The target, a DUF424 family protein from Methanopyri, has the sequence: MGRVYVNVFGTEDTVVVALCDEDLPGRVLKHGDLEVEVEPRFYVGENVTEDEALRELERVIEEYRHEKTVAVNALGENACRVVIRAGLAEHDDLGDIAGVPHVQVYLLPRE

The starting design, an 88-residue minibinder, has the sequence: SEAMKLLKEIKEVLDERKEKGEMSSLFANVAFGALFGVVAMKEAGQETSIEIKDKEDNFLLEIYDNSVQMLVPKNKKLEDLIKKLAEQ

A model of the two together, with the target as the first chain:
């Protein structure tokens, strides 16, 4: 299992969990008229195993689910697998940016 | 927040465009995620930006100092909403 970066940040209304395979930051992915540079300020946080990333993602959801929008943004095979293992997406939900899997999930707060 | 309201309206327009076949799911998802991310980063006190540039049949959406660049087929409602979001 590869390693991933997990970056958690947000405000009173929103928490973002950005997940990214460790080898992606700084790369430029071109897919037709779309160009994405894998931005370290967004994706690079703590370097962890997939199991550790899953636990952190679950912790953030448990802590904030009822108070904030939880936005999960995962880039790369290992990062996307974490989101799938968390039960937030299925393999068929994944996008593909220049051969790199990508998924975004938005959990709106409940009263 | 006004930014979150604008994001919801943007999501609705993007979903409509996907349904009509005017935009791929990948393109719409990347665009929405980048816009959402900018709002979240700005609200967390980080400096970032959204810019729109006219490119004939498309507009060029540039986010976070060119970290995301995409050519989006023109749609007045979408462009106006993104401009409003950029002003937040």
């Amino acid at each position: 299992m590869g390693r991933v970066y997990v970056n958690v940040f947000g405000t009173e209304d929103t928490v973002v969990v950005a997940l990214c395979d460790e080898d992606l930051p700084g790369r430029v992915l071109k897919h037709g008229d779309l160009e994405v540079e894998v931005e370290p300020r967004f994706y690079v946080g703590e370097n962890v195993t997939e199991d550790e990333a899953l636990r952190e993602l679950e912790r953030v959801i448990e802590e904030y689910r009822h108070e904030k929008t939880v936005a999960v943004n995962a880039l790369g095979e290992n990062a996307c697998r974490v989101v799938i293992r968390a039960g937030l997406a299925e393999h068929d939900d994944l996008g593909d940016i220049a051969g790199v899997p990508h998924v975004q999930v938005y959990l709106l707060p409940r009263e | 927040s006004e930014a979150m309201k604008l994001l919801k309206e943007i999501k609705e327009v993007l979903d409509e465009r996907k349904e009509k076949g005017e935009m791929s799911s990948l393109f719409a998802n990347v665009a929405f995620g980048a816009l959402f991310g900018v709002v979240a980063m700005k609200e967390a006190g980080q400096e970032t930006s959204i810019e729109i540039k006219d490119k004939e049949d498309n507009f060029l959406l540039e986010i976070y100092d060119n970290s995301v660049q995409m050519l989006v087929p023109k749609n007045k409602k979408l462009e106006d909403l993104i401009k409003k979001l950029a002003e937040q």

The binder's second helix lies across a target surface that includes Phe9, Leu34, Phe42, Ile97 and Tyr106, while its third strand pairs with the target backbone between Asp33 and Glu37. All structures and binding outcomes described here are computed, not measured.

## Variant 1: L26A and E43Q

Binder Leu26 rests against target His31 and Asp96, and binder Glu43 hydrogen-bonds to target Thr11. With both swapped, the modelled interface deteriorates. No reliable pose emerges, so lost packing and a disturbed hydrogen bond are only possible explanations.

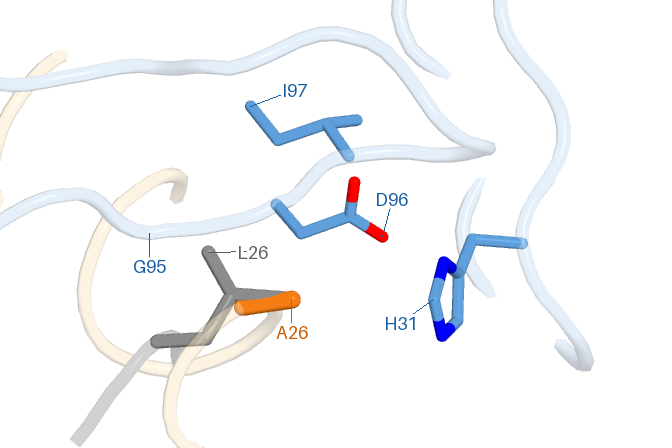
L26A is shown with the old side chain in gray, the new one in orange, and target His31, Gly95, Asp96 and Ile97 in blue. Each close-up shows one of several predicted models, with close polar atoms joined by dashes; only those that persist from model to model count as bonds in the text.

## Variant 2: M41A and S67V

Binder Met41 contacts target Phe9, Arg41 and Phe42; binder Ser67 pairs with the backbone of target Glu37 and hydrogen-bonds to Glu39. The swaps are predicted to be harmful, and the binder's placement becomes uncertain. Alanine probably leaves a gap, while valine has no hydroxyl to offer the glutamate.

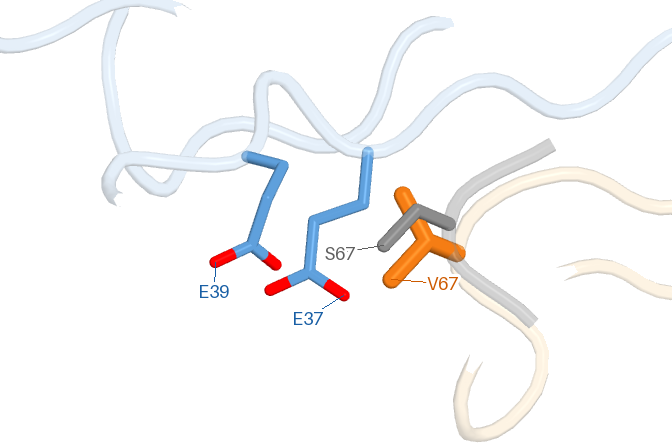
S67V is shown beside target Glu37 and Glu39.

## Variant 3: G33Q and A44T

The backbone of binder Gly33 hydrogen-bonds to target Gln104, and binder Ala44 grazes target Gly10. This variant comes out far behind in the prediction, without a dependable pose. Glutamine may crowd a spot where glycine lets the helix approach closely, though the threonine could contribute.

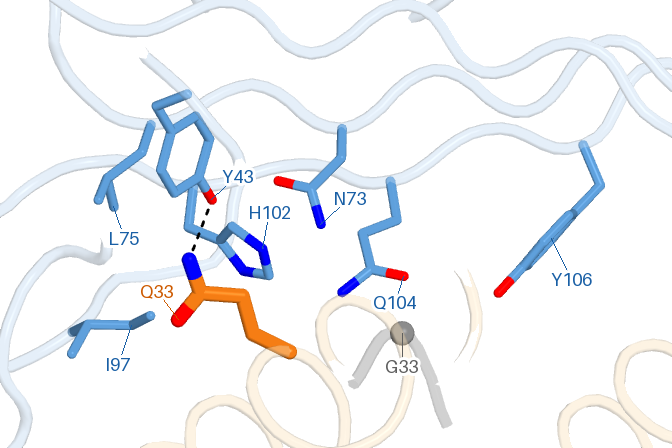
G33Q appears among target residues including Asn73, His102, Gln104 and Tyr106.

## Variant 4: L26T and S67I

These swaps replace binder Leu26, which touches target His31 and Asp96, and binder Ser67, which bonds to target Glu37 and Glu39. The modelled interface deteriorates, and its geometry is unresolved. Threonine may lack leucine's nonpolar reach, and isoleucine may sit poorly beside acidic residues.

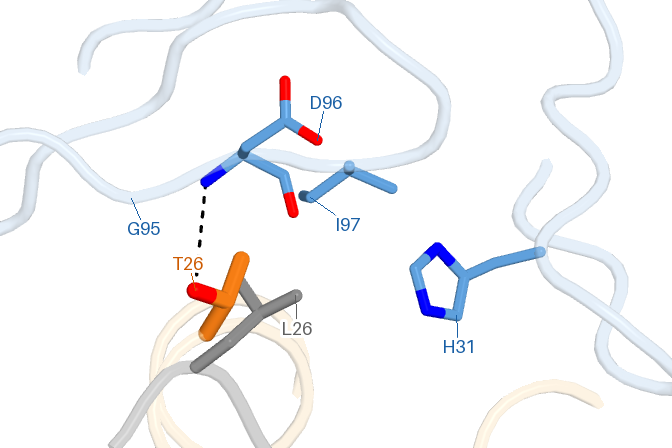
L26T is drawn with target His31, Gly95, Asp96 and Ile97.

## Variant 5: N29L and G33Q

Binder Asn29 and Gly33 both hydrogen-bond through their backbones to target Gln104. Swapping them is predicted to be harmful and leaves the new contacts uncertain. Backbone groups survive such swaps, so added bulk may instead keep them from their partner.

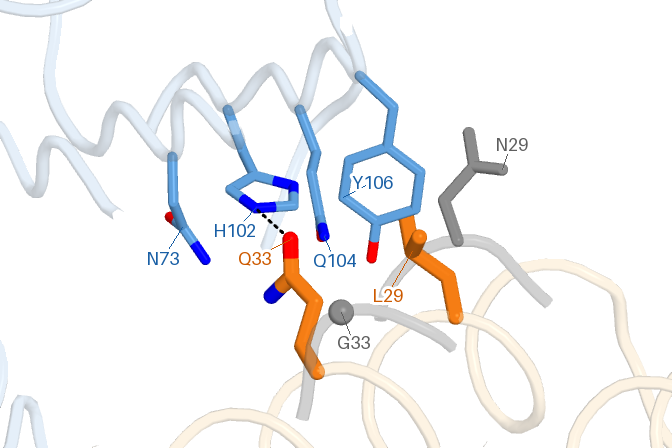
G33Q and N29L are shown near target Asn73, His102, Gln104 and Tyr106.

## Variant 6: L26P, V30A and F36A

Along the binder helix, Leu26 meets target His31 and Asp96, Val30 meets target Leu34 and Ile97, and Phe36 meets target Thr14, Ala71 and Tyr106. The variant falls behind in the prediction and cannot be placed reliably. The alanines presumably remove hydrophobic surface, and proline may distort the helix.

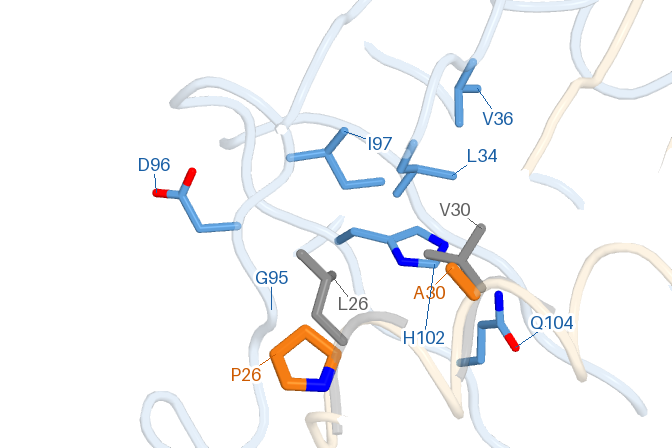
V30A and L26P are overlaid on the earlier design's pose, near target Leu34, Asp96 and Ile97.

## Variant 7: E43Q

Binder Glu43, which touches and hydrogen-bonds to target Thr11, now changes alone. The modelled interface deteriorates, with no trustworthy pose. A neutral amide may accept the threonine's hydrogen bond less well than a carboxylate. This swap could thus account for some of the loss in variant 1.

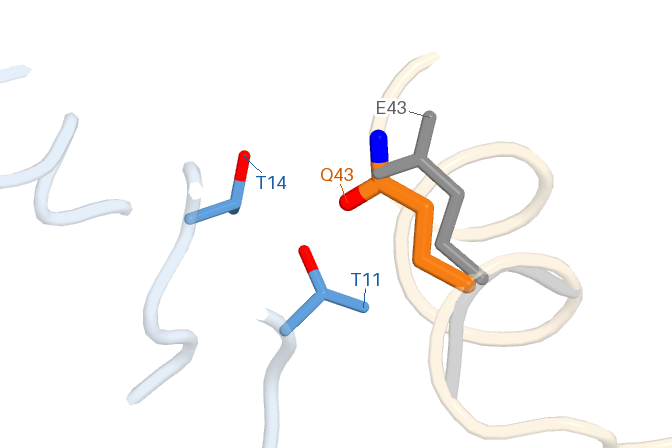
E43Q is superimposed on the earlier design's pose beside target Thr11 and Thr14.

## Variant 8: A44N

Binder Ala44 makes only glancing contact with target Gly10. Asparagine here is predicted to be helpful. It lies against target Phe9, suggesting that the longer side chain reaches aromatic surface that alanine misses. A44N is carried forward in the best design so far.

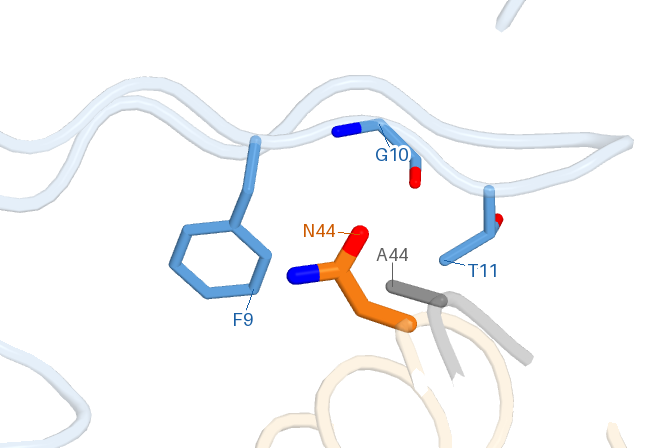
A44N is shown with target Phe9, Gly10 and Thr11.

## Variant 9: V30H, F36Y and A40E

Binder Val30 touches target Leu34 and Ile97, binder Phe36 touches target Thr14, Ala71 and Tyr106, and binder Ala40 touches target Phe9. The modelled interface deteriorates sharply, and no clear arrangement remains. Each swap brings polarity to a largely hydrophobic contact, a likely cost that cannot be apportioned among them.

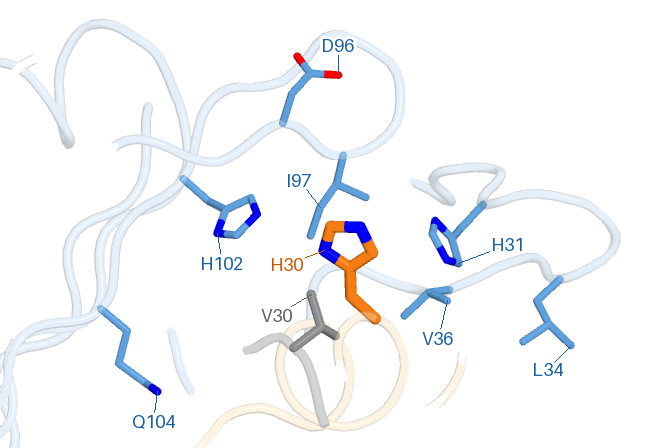
V30H appears among target residues including Leu34, Val36 and Ile97.

## Variant 10: L26M, N29D and G37P

Binder Leu26 lies on target His31 and Asp96, the backbone of binder Asn29 bonds to target Gln104, and binder Gly37 brushes target Phe42. Together the swaps are predicted to be very harmful, leaving the pose in doubt. A mid-helix proline plausibly disrupts the binding helix, although its effect is not isolated.

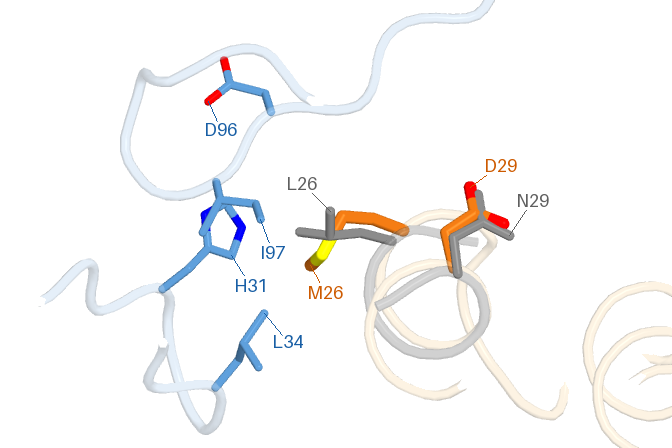
L26M and N29D are laid onto the earlier design's pose, with target His31, Leu34, Asp96 and Ile97.

## Variant 11: V68S

On the binder's third strand, Val68 sits against target Val36. The swap is predicted to be harmless but no real gain, and it is not kept. Serine hydrogen-bonds to the backbone of target Glu37. Binder Ser67 loses its backbone pairing and its bond to target Glu39 but bonds to Glu37 in another way, and binder Leu26 reaches target Gly95. These gains and losses appear to cancel.

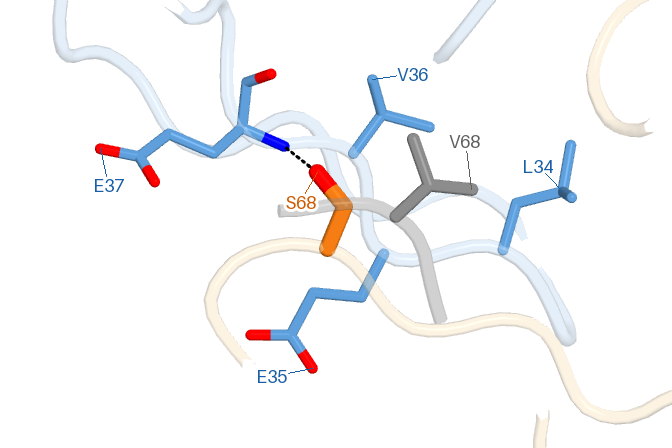
V68S is drawn alongside target Leu34, Glu35, Val36 and Glu37.

## Variant 12: G37A, D65N and Q69K

Binder Gly37 scarcely reaches target Phe42, binder Asp65 forms a salt bridge from a loop to target Arg41, and binder Gln69 pairs with the backbone of target Glu35. This variant comes out far ahead in the prediction, and all three swaps enter the best design so far.

Binder Ala37 now presses against target Phe42, Asn65 hydrogen-bonds to target Arg41, and Lys69 keeps the strand pairing, while binder Glu47 loses its backbone bond to that arginine. Alanine may fill a small gap and steady the helix, and lysine may suit the acidic target strand, but no single swap can be credited.

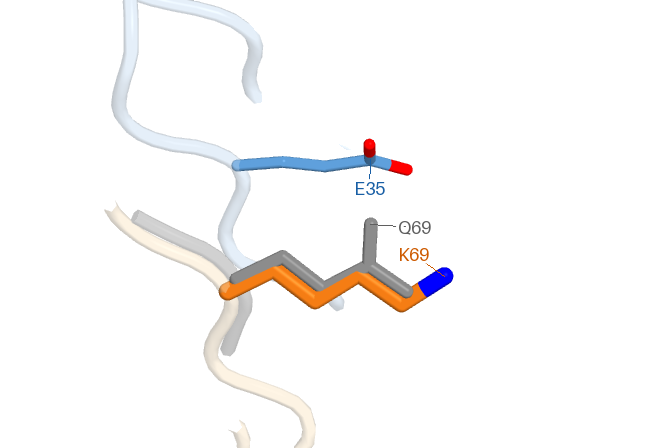
Q69K is shown next to target Glu35.

## Variant 13: F27Q

In the binder helix, Phe27 covers target Asp33 and Leu34. With glutamine, the modelled interface deteriorates. The new side chain finds no lasting contact, and although binder Leu26 now touches target Leu34, this apparently cannot replace the ring's broad surface.

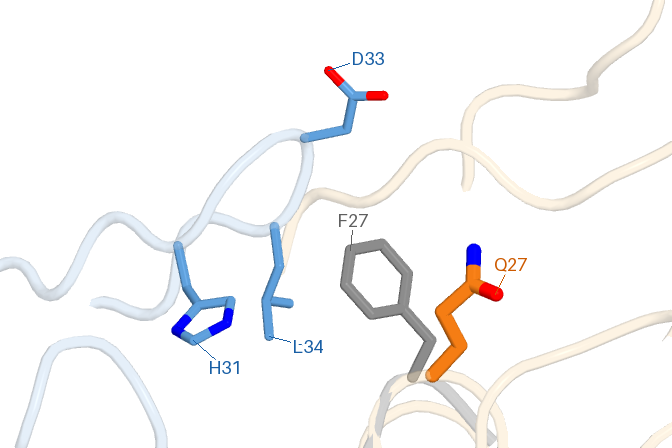
F27Q is shown with target His31, Asp33 and Leu34.

## Variant 14: F27Q and V30I

In the best design so far, binder Phe27 contacts target Asp33 and Leu34, and binder Val30 also contacts that leucine. The pair of swaps comes out behind in the prediction. Binder Ile30 reaches target Leu34, Ile97 and His102, but Gln27 remains disengaged, and hydrogen bonds to target Thr11, Asp33 and Glu39 disappear. The added packing seems too little to offset these losses.

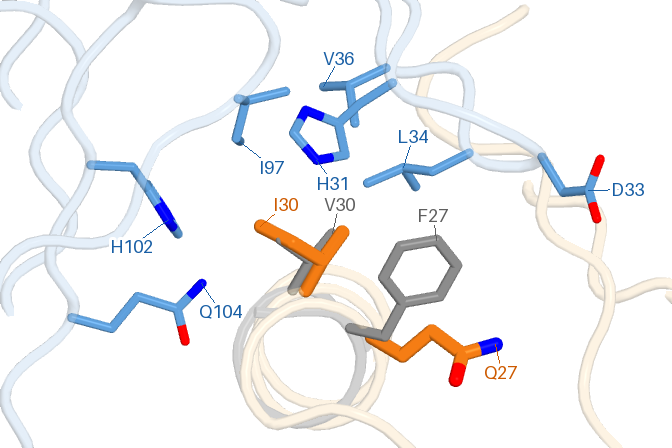
V30I and F27Q appear near target Asp33, Leu34, Ile97 and His102.

## Variant 15: S1T, F27I and M70L

The binder's terminal Ser1 hydrogen-bonds to target Asp13, its Phe27 covers target Asp33 and Leu34, and its strand residue Met70 touches the same leucine. The modelled interface deteriorates greatly. Binder Thr1 keeps only the backbone bond and Ile27 hardly reaches target Leu34, although binder Leu70 and Leu26 both contact it. Losing the ring fits the previous two results, but the contacts do not clearly explain the larger drop.

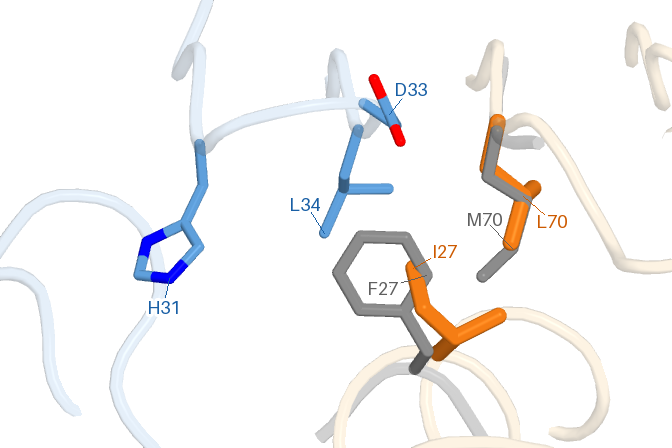
F27I and M70L are drawn beside target His31, Asp33 and Leu34.

## Variant 16: F32L and N65Y

Binder Phe32 leans on target Tyr106, and binder Asn65 hydrogen-bonds to target Arg41. The swaps are predicted to be helpful, and both are kept. Binder Leu32 retains the tyrosine contact, now joined by binder Lys11, while Tyr65 lies against target Glu39 and Arg41. Binder Leu26 also gains target Leu34 and Gly95. This broader packing may outweigh the lost hydrogen bond to target Thr11 and lost packing against target Glu37 and Ala71, though each swap's share is unknown.

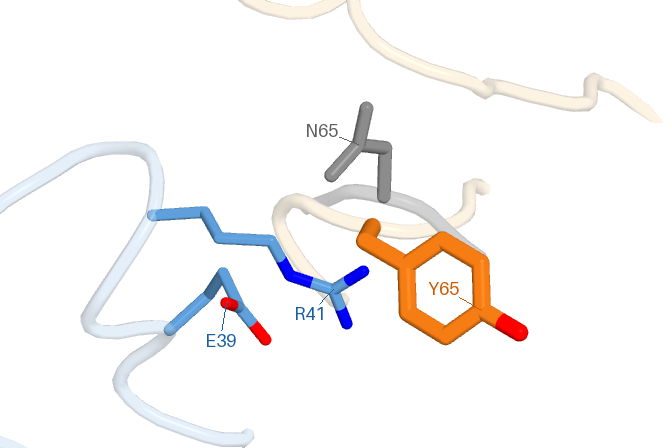
N65Y is shown with target Glu39 and Arg41.

## The resulting design

Variant 16 is the best overall, far ahead of the start in the prediction. It carries F32L, G37A, A44N, D65Y and Q69K, giving the sequence: SEAMKLLKEIKEVLDERKEKGEMSSLFANVALGALFAVVAMKENGQETSIEIKDKEDNFLLEIYYNSVKMLVPKNKKLEDLIKKLAEQ

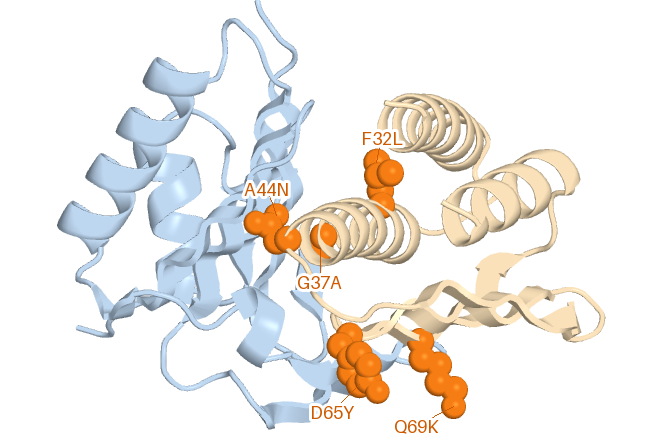
The whole final complex shows the target in pale blue and the binder in pale orange, with side chains that differ from the start as orange spheres.

The predictions favor a largely hydrophobic helix face beside a paired strand. The clearest preference is for binder Phe27 over target Asp33 and Leu34, with binder Leu26, Val30 and Met70 gathered around the same leucine. In the best design, binder Leu32 and Phe36 cover target Tyr106, while the small Ala37 and Ala40 and the longer Met41 meet the target's Phe9 and Phe42 patch. Farther along the helix, single swaps favor glutamate over glutamine at 43 and asparagine over alanine at 44.

Binder positions 67, 69 and 71 supply backbone pairing with target Glu37, Glu35 and Asp33, and position 68 tolerates serine. The best design has tyrosine at 65, so a salt bridge from there to target Arg41 appears dispensable. The predictions disfavor removing the ring at 27. On the weaker evidence of combined swaps, they also disfavor bulk at 33, proline in the helix, nonpolar branched residues at 67, and trimming the helix's hydrophobic contacts to alanine or making them polar.